The target is a PD-(D/E)XK nuclease family protein from Liberibacter, possibly a single domain of it.

Target sequence: MFYKKHILVSGRIDQISISQKNIFIFEYKTHHHVPEEIECIPSSHIAQLSIYEKILKDSYPDKSLTCLLIYVSQPKIFIIPQDKLNKAFAEIETTIS

Starting nanobody, numbered sequentially rather than by an antibody scheme: QVQLQESGGGLVQAGGSLRLSCAASGRTDDIHPMGWFRQAPGKEREFVATIAWGGGSTYYTDSVKGRFTISRDNAKNTVYLQMNSLKPDDTAVYYCAAIPLYMYGNIVYKADMYWGQGTQVTVSS

Computed backbone of the complex, before any changes:
């Protein structure tokens, strides 16, 4: 529970929508180069979302989470797959261990 | 499948206020954020503000924080942008935008961007 109070993380979620069955996390990127495809997304942007997703999964284990990354200057929208979120979080854990 | 109609633009003196409206119709049964972008002549379209479909959760570009307020009336499927303390630099065509999420069960498989036709806001010195 205290992990959810940002002992390990100091970020704020840009926009969150919570329903009975779903949580949607929207992260808006301003003043950034817009990736042409999902593999071009900077790893730090996915890492940020992976932390938010883990915190919210712990708080709301019965809800489905979807993370969307929106580059506003074009705009372009990416739905971030679970395997990319999982990989990014595992890399964070390795770095801080 | 989503149609967006803006209204409320016009000519106003610096320091004045305007309220933009964006009515959504058609397929509105999906959860989606709505928001505003603007485009000044000769410039790229830029983000202004967004609001979650449930309301309450908002996000603003830095240049409008404290002056603009986005709000939503879900019963009318309408989003508003209250613009106060207007500056000549706010002169632009303002576009309403929506991001419908397409779901199968609990999986979002597609997200699209829909645009209105725009409404002109002109702020004179």
């Amino acid at each position: 529970m205290f992990y959810k109070k940002h002992i390990l993380v100091s970020g704020r979620i840009d926009q969150i929508s919570i329903s009975q069955k779903n949580i949607f996390i929207f992260e808006y990127k301003t003043h950034h180069h817009v990736p042409e495809e999902i593999e071009c997304i900077p790893s730090s942007h996915i890492a940020q979302l992976s932390i938010y997703e883990k915190i919210l999964k712990d708080s709301y284990p019965d809800k489905s989470l979807t993370c969307l990354l929106i580059y506003v200057s074009q705009p372009k929208i990416f739905i971030i797959p679970q395997d990319k979120l999982n990989k990014a979080f595992a890399e964070i854990e390795t770095t801080i261990s | 499948q989503v149609q967006l109609q803006e209204s409320g633009g016009g000519l106003v003196q610096a320091g004045g206020s305007l309220r933009l409206s964006c009515a959504a119709s058609g397929r509105t049964d999906d959860i989606h954020p709505m928001g505003w972008f603007r485009q000044a002549p000769g410039k790229e379209r830029e983000f202004v503000a967004t609001i979650a479909w449930g309301g309450g959760s908002t996000y603003y570009t830095d240049s409008v924080k404290g002056r603009f307020t986005i709000s939503r009336d879900n019963a009318k499927n309408t989003v508003y942008l209250q613009m106060n303390s207007l500056k000549p630099d706010d002169t632009a065509v303002y576009y309403c935008a929506a991001i419908p999420l397409y779901m199968y069960g609990n999986i979002v498989y597609k997200a699209d961007m829909y645009w209105g036709q725009g409404t002109q806001v002109t702020v004179s010195s």

Every structure and every change in binding described here comes from prediction, not from measurement.

## Round 1: position 53

The swap is W to L at position 53, in the nanobody's CDR2, and the predicted effect is neutral. W53 only grazes the target's S17, and leucine makes no lasting contact. The large ring apparently contributes little here. The starting design remains the best design so far.

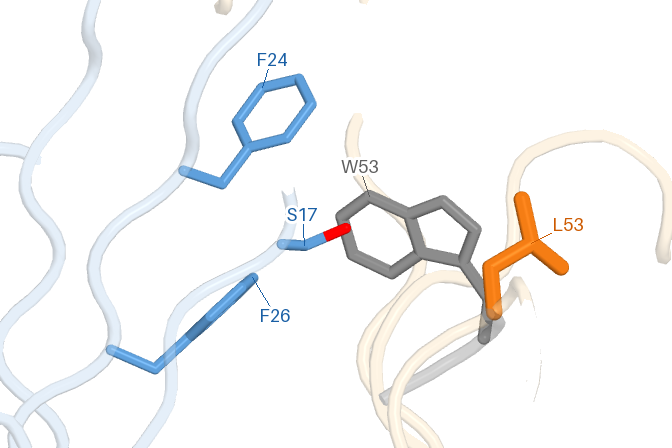
W to L at position 53 near the target's S17, F24 and F26, with the old side chain in gray, the new one in orange and target residues in blue. Throughout, dashed lines are the polar contacts of just the one model drawn; the text follows the consensus of the predictions, so the two can differ.

## Round 2: positions 32 and 54

H to Q at position 32 in CDR1 comes with G to I at position 54 in CDR2, and the pair is predicted to improve binding. Neither old residue holds a contact. Q32 now lies against the target's F24 and F26, while I54 rests on the target's S19 and makes a backbone hydrogen bond to S17. Both positions join the interface, so the gain cannot be assigned to either alone. Both swaps are carried forward.

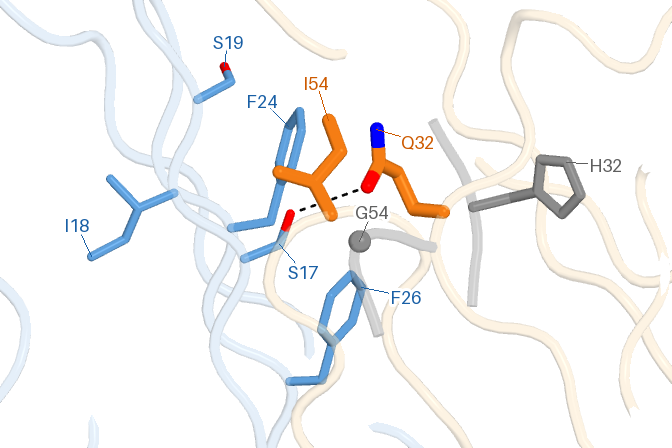
H to Q at position 32 and G to I at position 54, with the target's S17, I18, S19, F24 and F26.

## Round 3: position 101

With L to F at position 101 in CDR3, the design ranks worse than the best design so far. L101 sits against two target rings, F24 and F26, whereas phenylalanine keeps only F24. A branched aliphatic side chain probably fits this aromatic surface more closely than a flat, rigid ring does. Leucine stays.

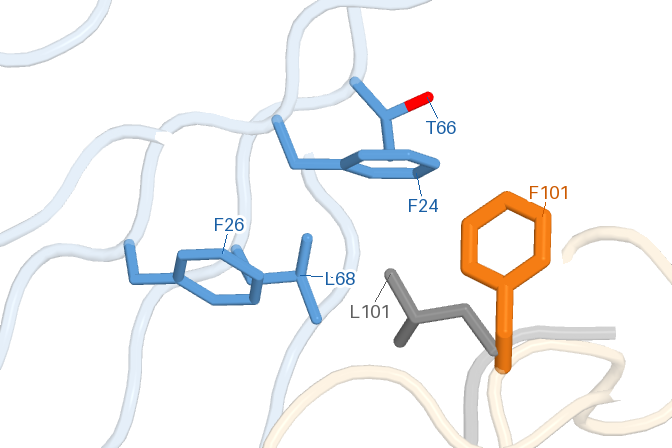
L to F at position 101, with the target's F24, F26, T66 and L68.

## Round 4: position 107

For I to R at position 107 in CDR3, the predicted effect is positive. Neither residue has a stable contact with the target, and the nanobody's F37 loses its contact with the target's V72, so the contacts do not explain the gain. A charged side chain may suit a solvent-facing spot, but that is a guess. R107 joins the best design so far.

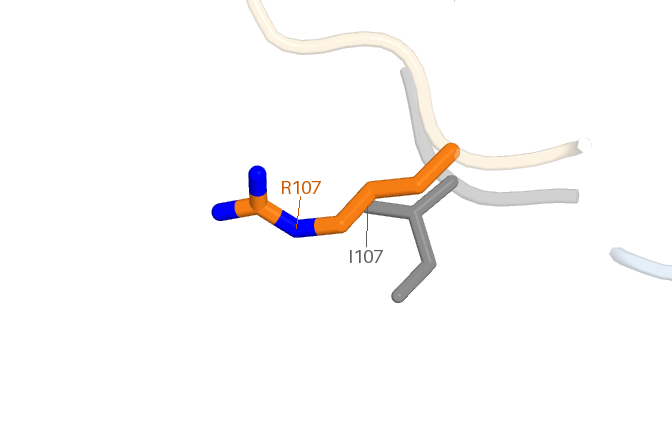
I to R at position 107, with no target residue near enough to be drawn.

## Round 5: position 113

Swapping M to L at position 113 in CDR3 is predicted to impair binding. Methionine spans the target's P75 and I77, but leucine reaches only P75. Both are hydrophobic, so the difference likely lies in the reach of methionine's longer, flexible chain. M113 is kept.

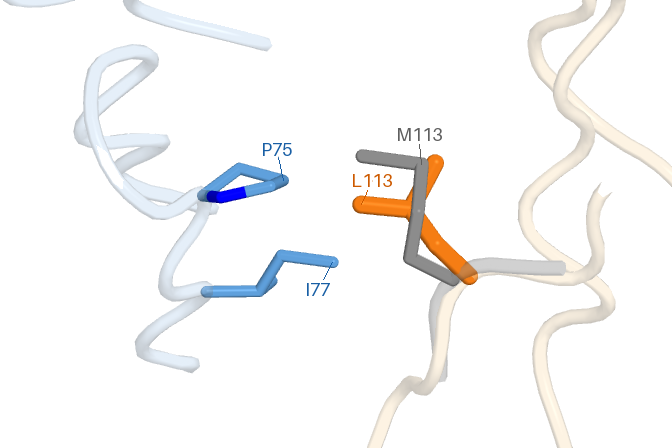
M to L at position 113, with the target's P75 and I77.

## Round 6: positions 108 and 111

This round combines V to S at position 108 with A to W at position 111, both in CDR3, and it ranks worse. V108 lightly brushes the target's I79 in this comparison, and serine loses even that. A111 touches the target's I77, while tryptophan meets I79 instead. The lost hydrophobic surface, the added bulk or both could be responsible. Neither swap is kept.

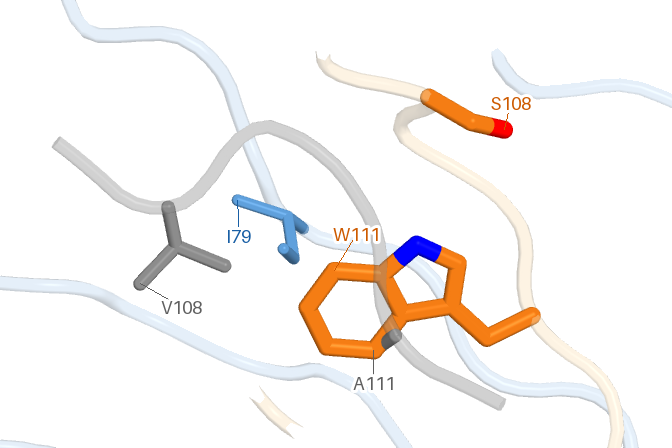
V to S at position 108 and A to W at position 111 near the target's I79, with the old binder overlaid on the new pose.

## Round 7: position 100

The predicted effect of P to L at position 100 in CDR3 is negative. Neither residue engages the target directly. Elsewhere, the nanobody's I99 gains a contact with the target's I70, but its T50 loses backbone and side-chain hydrogen bonds to the target's Q15. Proline restricts the backbone, and may hold CDR3 in a shape that seats the rest of the interface. P100 stays.

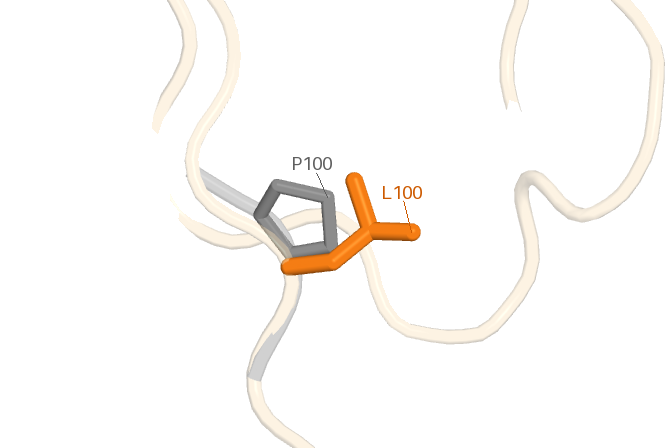
P to L at position 100, with no target residue close enough to show.

## Round 8: position 32

Q to W at position 32 in CDR1 ranks far worse. Glutamine lies against the target's F24 and F26, while tryptophan settles on neither, and the nanobody's T50 loses its hydrogen bond to the target's Y28. The original histidine also made no contact here, which suggests that a slim, flexible side chain fits where rings do not. Q32 is retained.

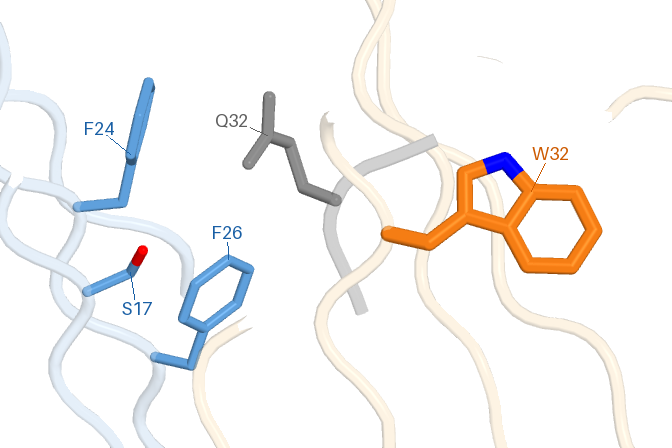
Q to W at position 32, with the target's S17, F24 and F26.

## Round 9: position 59

Changing Y to W at position 59 in CDR2 is predicted to impair binding. Tryptophan keeps tyrosine's contacts with the target's D14 and Y28 and adds T30, while the nanobody's I99 gains the target's I70. The contacts therefore do not account for the result, and touching more of the target does not ensure a better fit. Y59 stays.

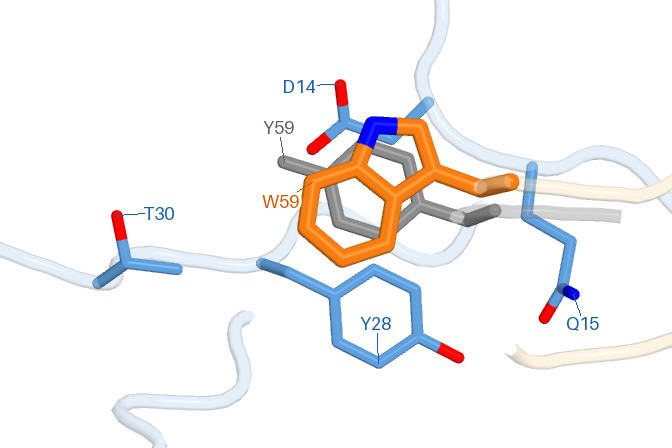
Y to W at position 59, with the target's D14, Q15, Y28 and T30.

## Round 10: position 112

D to W at position 112 in CDR3 has a strongly negative predicted effect. Aspartate only skims the target's I77, and tryptophan finds no lasting contact. Over in CDR2, I54 loses its backbone hydrogen bond to the target's S17. A change in another loop suggests that the bulky ring, or the loss of the charge, disturbs how the whole nanobody sits. The swap is dropped.

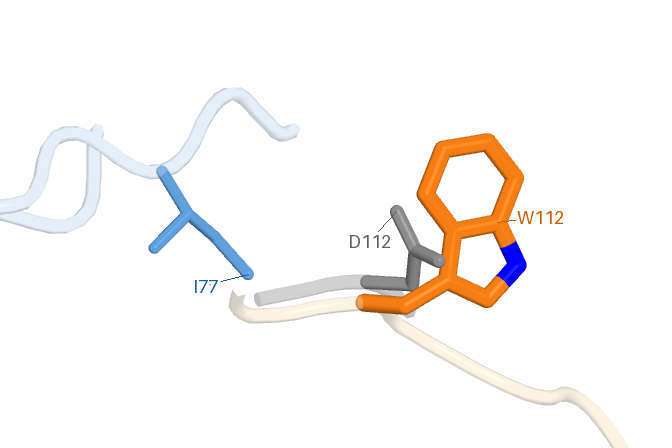
D to W at position 112, with the target's I77.

## Round 11: position 111

The design with A to P at position 111 in CDR3 ranks worse. The contact moves from the target's I77 to I79, as it did with tryptophan in round 6. Two very different replacements give the same shift, so alanine may be what lets this part of the loop lie against I77. A111 remains.

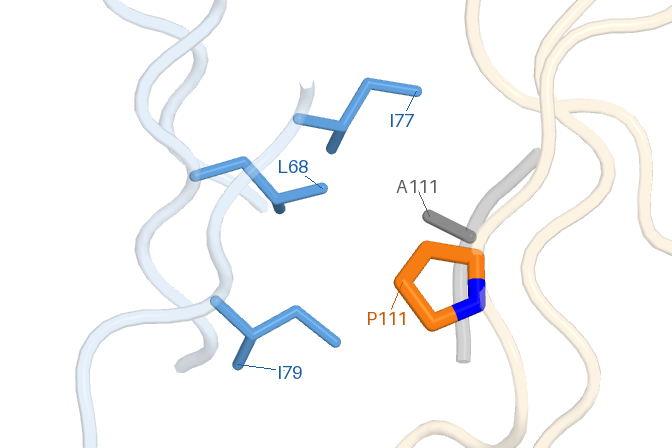
A to P at position 111, with the target's L68, I77 and I79.

## Round 12: position 33

P to L at position 33 in CDR1 is predicted to improve binding. Both residues rest on the target's F26, and the neighboring Q32 gives up its own contact with that ring. Leucine's longer hydrophobic side chain may cover F26 more fully, although the contacts alone do not establish this. The best design so far now carries L33 alongside Q32, I54 and R107.

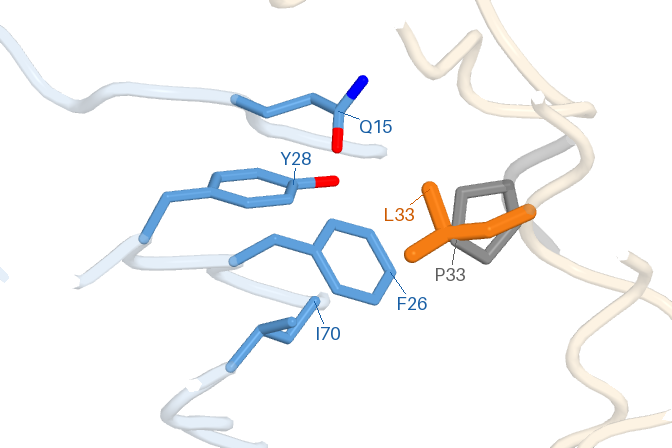
P to L at position 33, with the target's Q15, F26, Y28 and I70.

## Round 13: position 106

N to A at position 106 in CDR3 ranks about the same. Asparagine touches and hydrogen-bonds to the target's S64, whereas alanine only brushes N22 and S64. The nanobody's A52 also loses contact with the target's Q15. The hydrogen bond seems to be worth little, perhaps because water can take its place. With no gain, N106 stays.

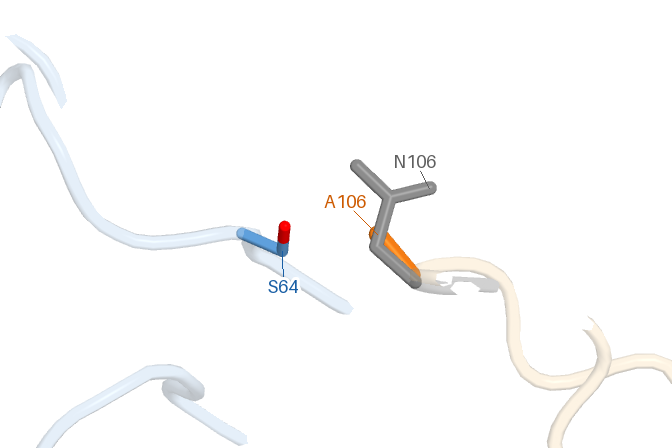
N to A at position 106, with the target's S64.

## Round 14: position 57

Swapping S to R at position 57 in CDR2 is predicted to impair binding severely. Arginine keeps the backbone hydrogen bond to the target's Q15, adds a side-chain bond to it and touches I16. These added contacts do not explain the drop. One possibility is that a long, charged side chain is costly to fit so close to the target's strand. Serine is kept.

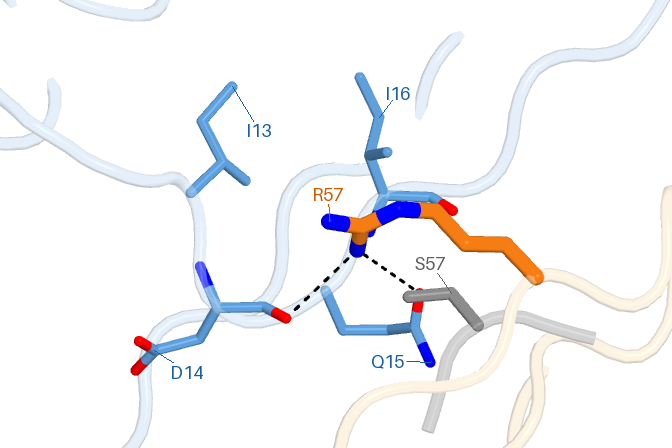
S to R at position 57, with the target's I13, D14, Q15 and I16.

## Round 15: positions 33 and 108

L to G at position 33 in CDR1, together with V to I at position 108 in CDR3, ranks far worse. Glycine has no side chain to cover the target's F26. V108 here nestles against the target's F24, T66 and I79, while isoleucine only grazes I79. The nanobody's L101 also loses F26, and its I99 moves from the target's I77 to F26. The hydrophobic interface appears to rearrange, though the two swaps cannot be judged separately. Both are dropped.

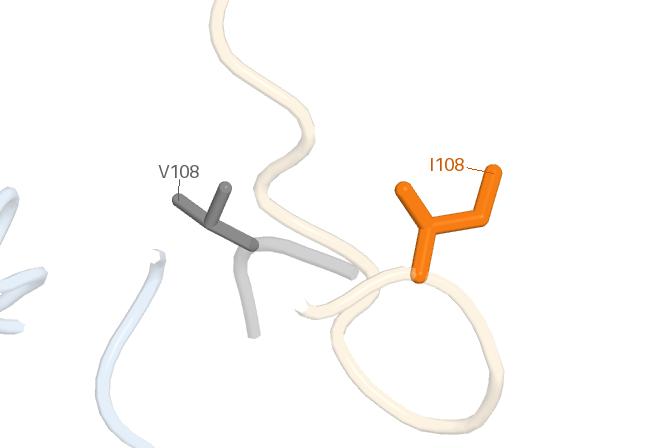
V to I at position 108, with the old binder overlaid on the new pose and no target residue near enough to be drawn.

## Round 16: positions 50 and 57

For T to K at position 50 and S to E at position 57, both in CDR2, the predicted effect is strongly negative. T50 hydrogen-bonds to the target's Q15 and Y28 and lies against Y28, while S57 bonds to Q15 through the backbone. The new design cannot be placed reliably on the target, so its contacts are unknown. Long, charged side chains plausibly disrupt this polar network, but either swap could be the cause. T50 and S57 remain.

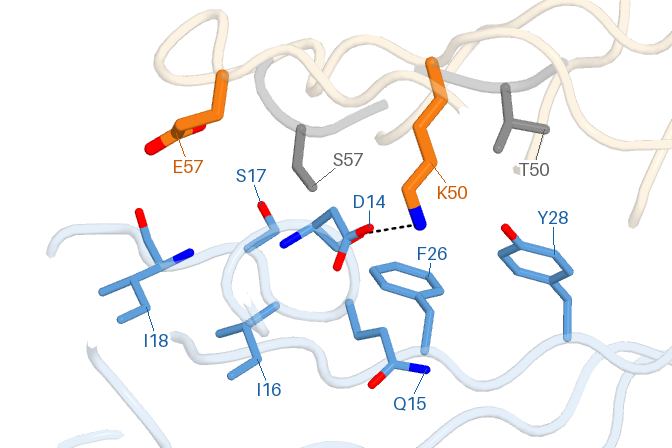
T to K at position 50 and S to E at position 57, with the target's D14, Q15, I16, S17, I18, F26 and Y28.

## Round 17: positions 58 and 59

Pairing T to S at position 58 with Y to L at position 59, both in CDR2, gives a design that ranks far worse. T58 skims the target's D14 and Q15, and serine only Q15. Leucine keeps tyrosine's contacts with the target's D14 and Y28. Elsewhere, the nanobody's L33 gains the target's Q15, but its F37, F47 and A52 lose the target's P75, V72 and Q15, respectively. This suggests a shift in how the nanobody sits, which cannot be pinned on one swap. Neither is kept.

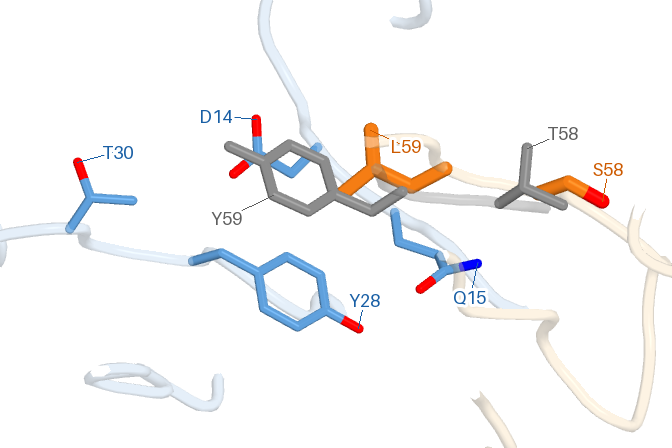
T to S at position 58 and Y to L at position 59, with the target's D14, Q15, Y28 and T30.

## What the predictions favor

The best design overall is the one from round 12, with H to Q at position 32, P to L at position 33, G to I at position 54 and I to R at position 107. It ranks far better than the start, and its interface is predicted with confidence.

Final sequence: QVQLQESGGGLVQAGGSLRLSCAASGRTDDIQLMGWFRQAPGKEREFVATIAWIGGSTYYTDSVKGRFTISRDNAKNTVYLQMNSLKPDDTAVYYCAAIPLYMYGNRVYKADMYWGQGTQVTVSS

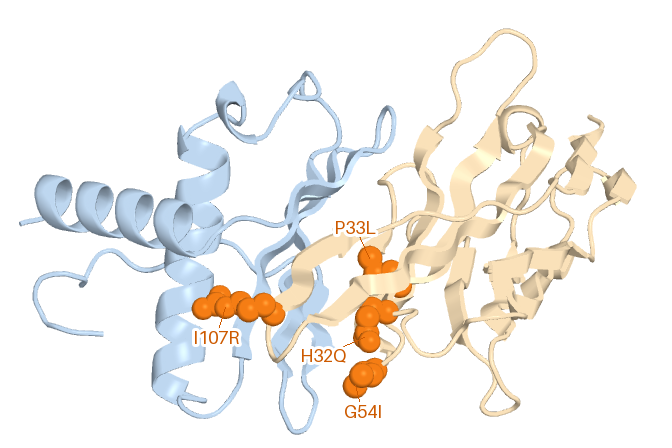
The final complex, with the target in pale blue, the nanobody in pale orange and the side chains that differ from the start as orange spheres.

On the target's hydrophobic strand surface, the predictions favor moderately sized, non-aromatic side chains. The nanobody's Q32 meets the target's F24, its L33 covers F26, its L101 spans F24, F26 and L68, and its V108 contacts F24, T66 and I79. Nearby, the nanobody's I99 rests on the target's I77, and its flexible M113 bridges I77 and P75. The framework contributes too: F37 and W115 meet the target's P75, F47 meets Y28 and V72, and R45 hydrogen-bonds to the backbone of Q74.

Along the target's Q15 and S17, the predictions favor small polar residues and backbone hydrogen bonds. The nanobody's T50 bonds to the target's Q15 and Y28, its S57 to Q15 and its I54 to S17. Tyrosine is the preferred residue among those tried at position 59, against the target's D14 and Y28. Binder positions 53 and 106 tolerate the smaller residues tried, while P100, R107, A111 and D112 are favored despite little or no direct contact.

The changes to avoid, on these predictions, are bulky rings at binder positions 32, 101 and 112, long charged side chains around 50 and 57, and replacements for the proline at 100, the alanine at 111 or the methionine at 113. Extra contacts alone are a poor guide, since the swaps that add them at 57 and 59 are both predicted to impair binding.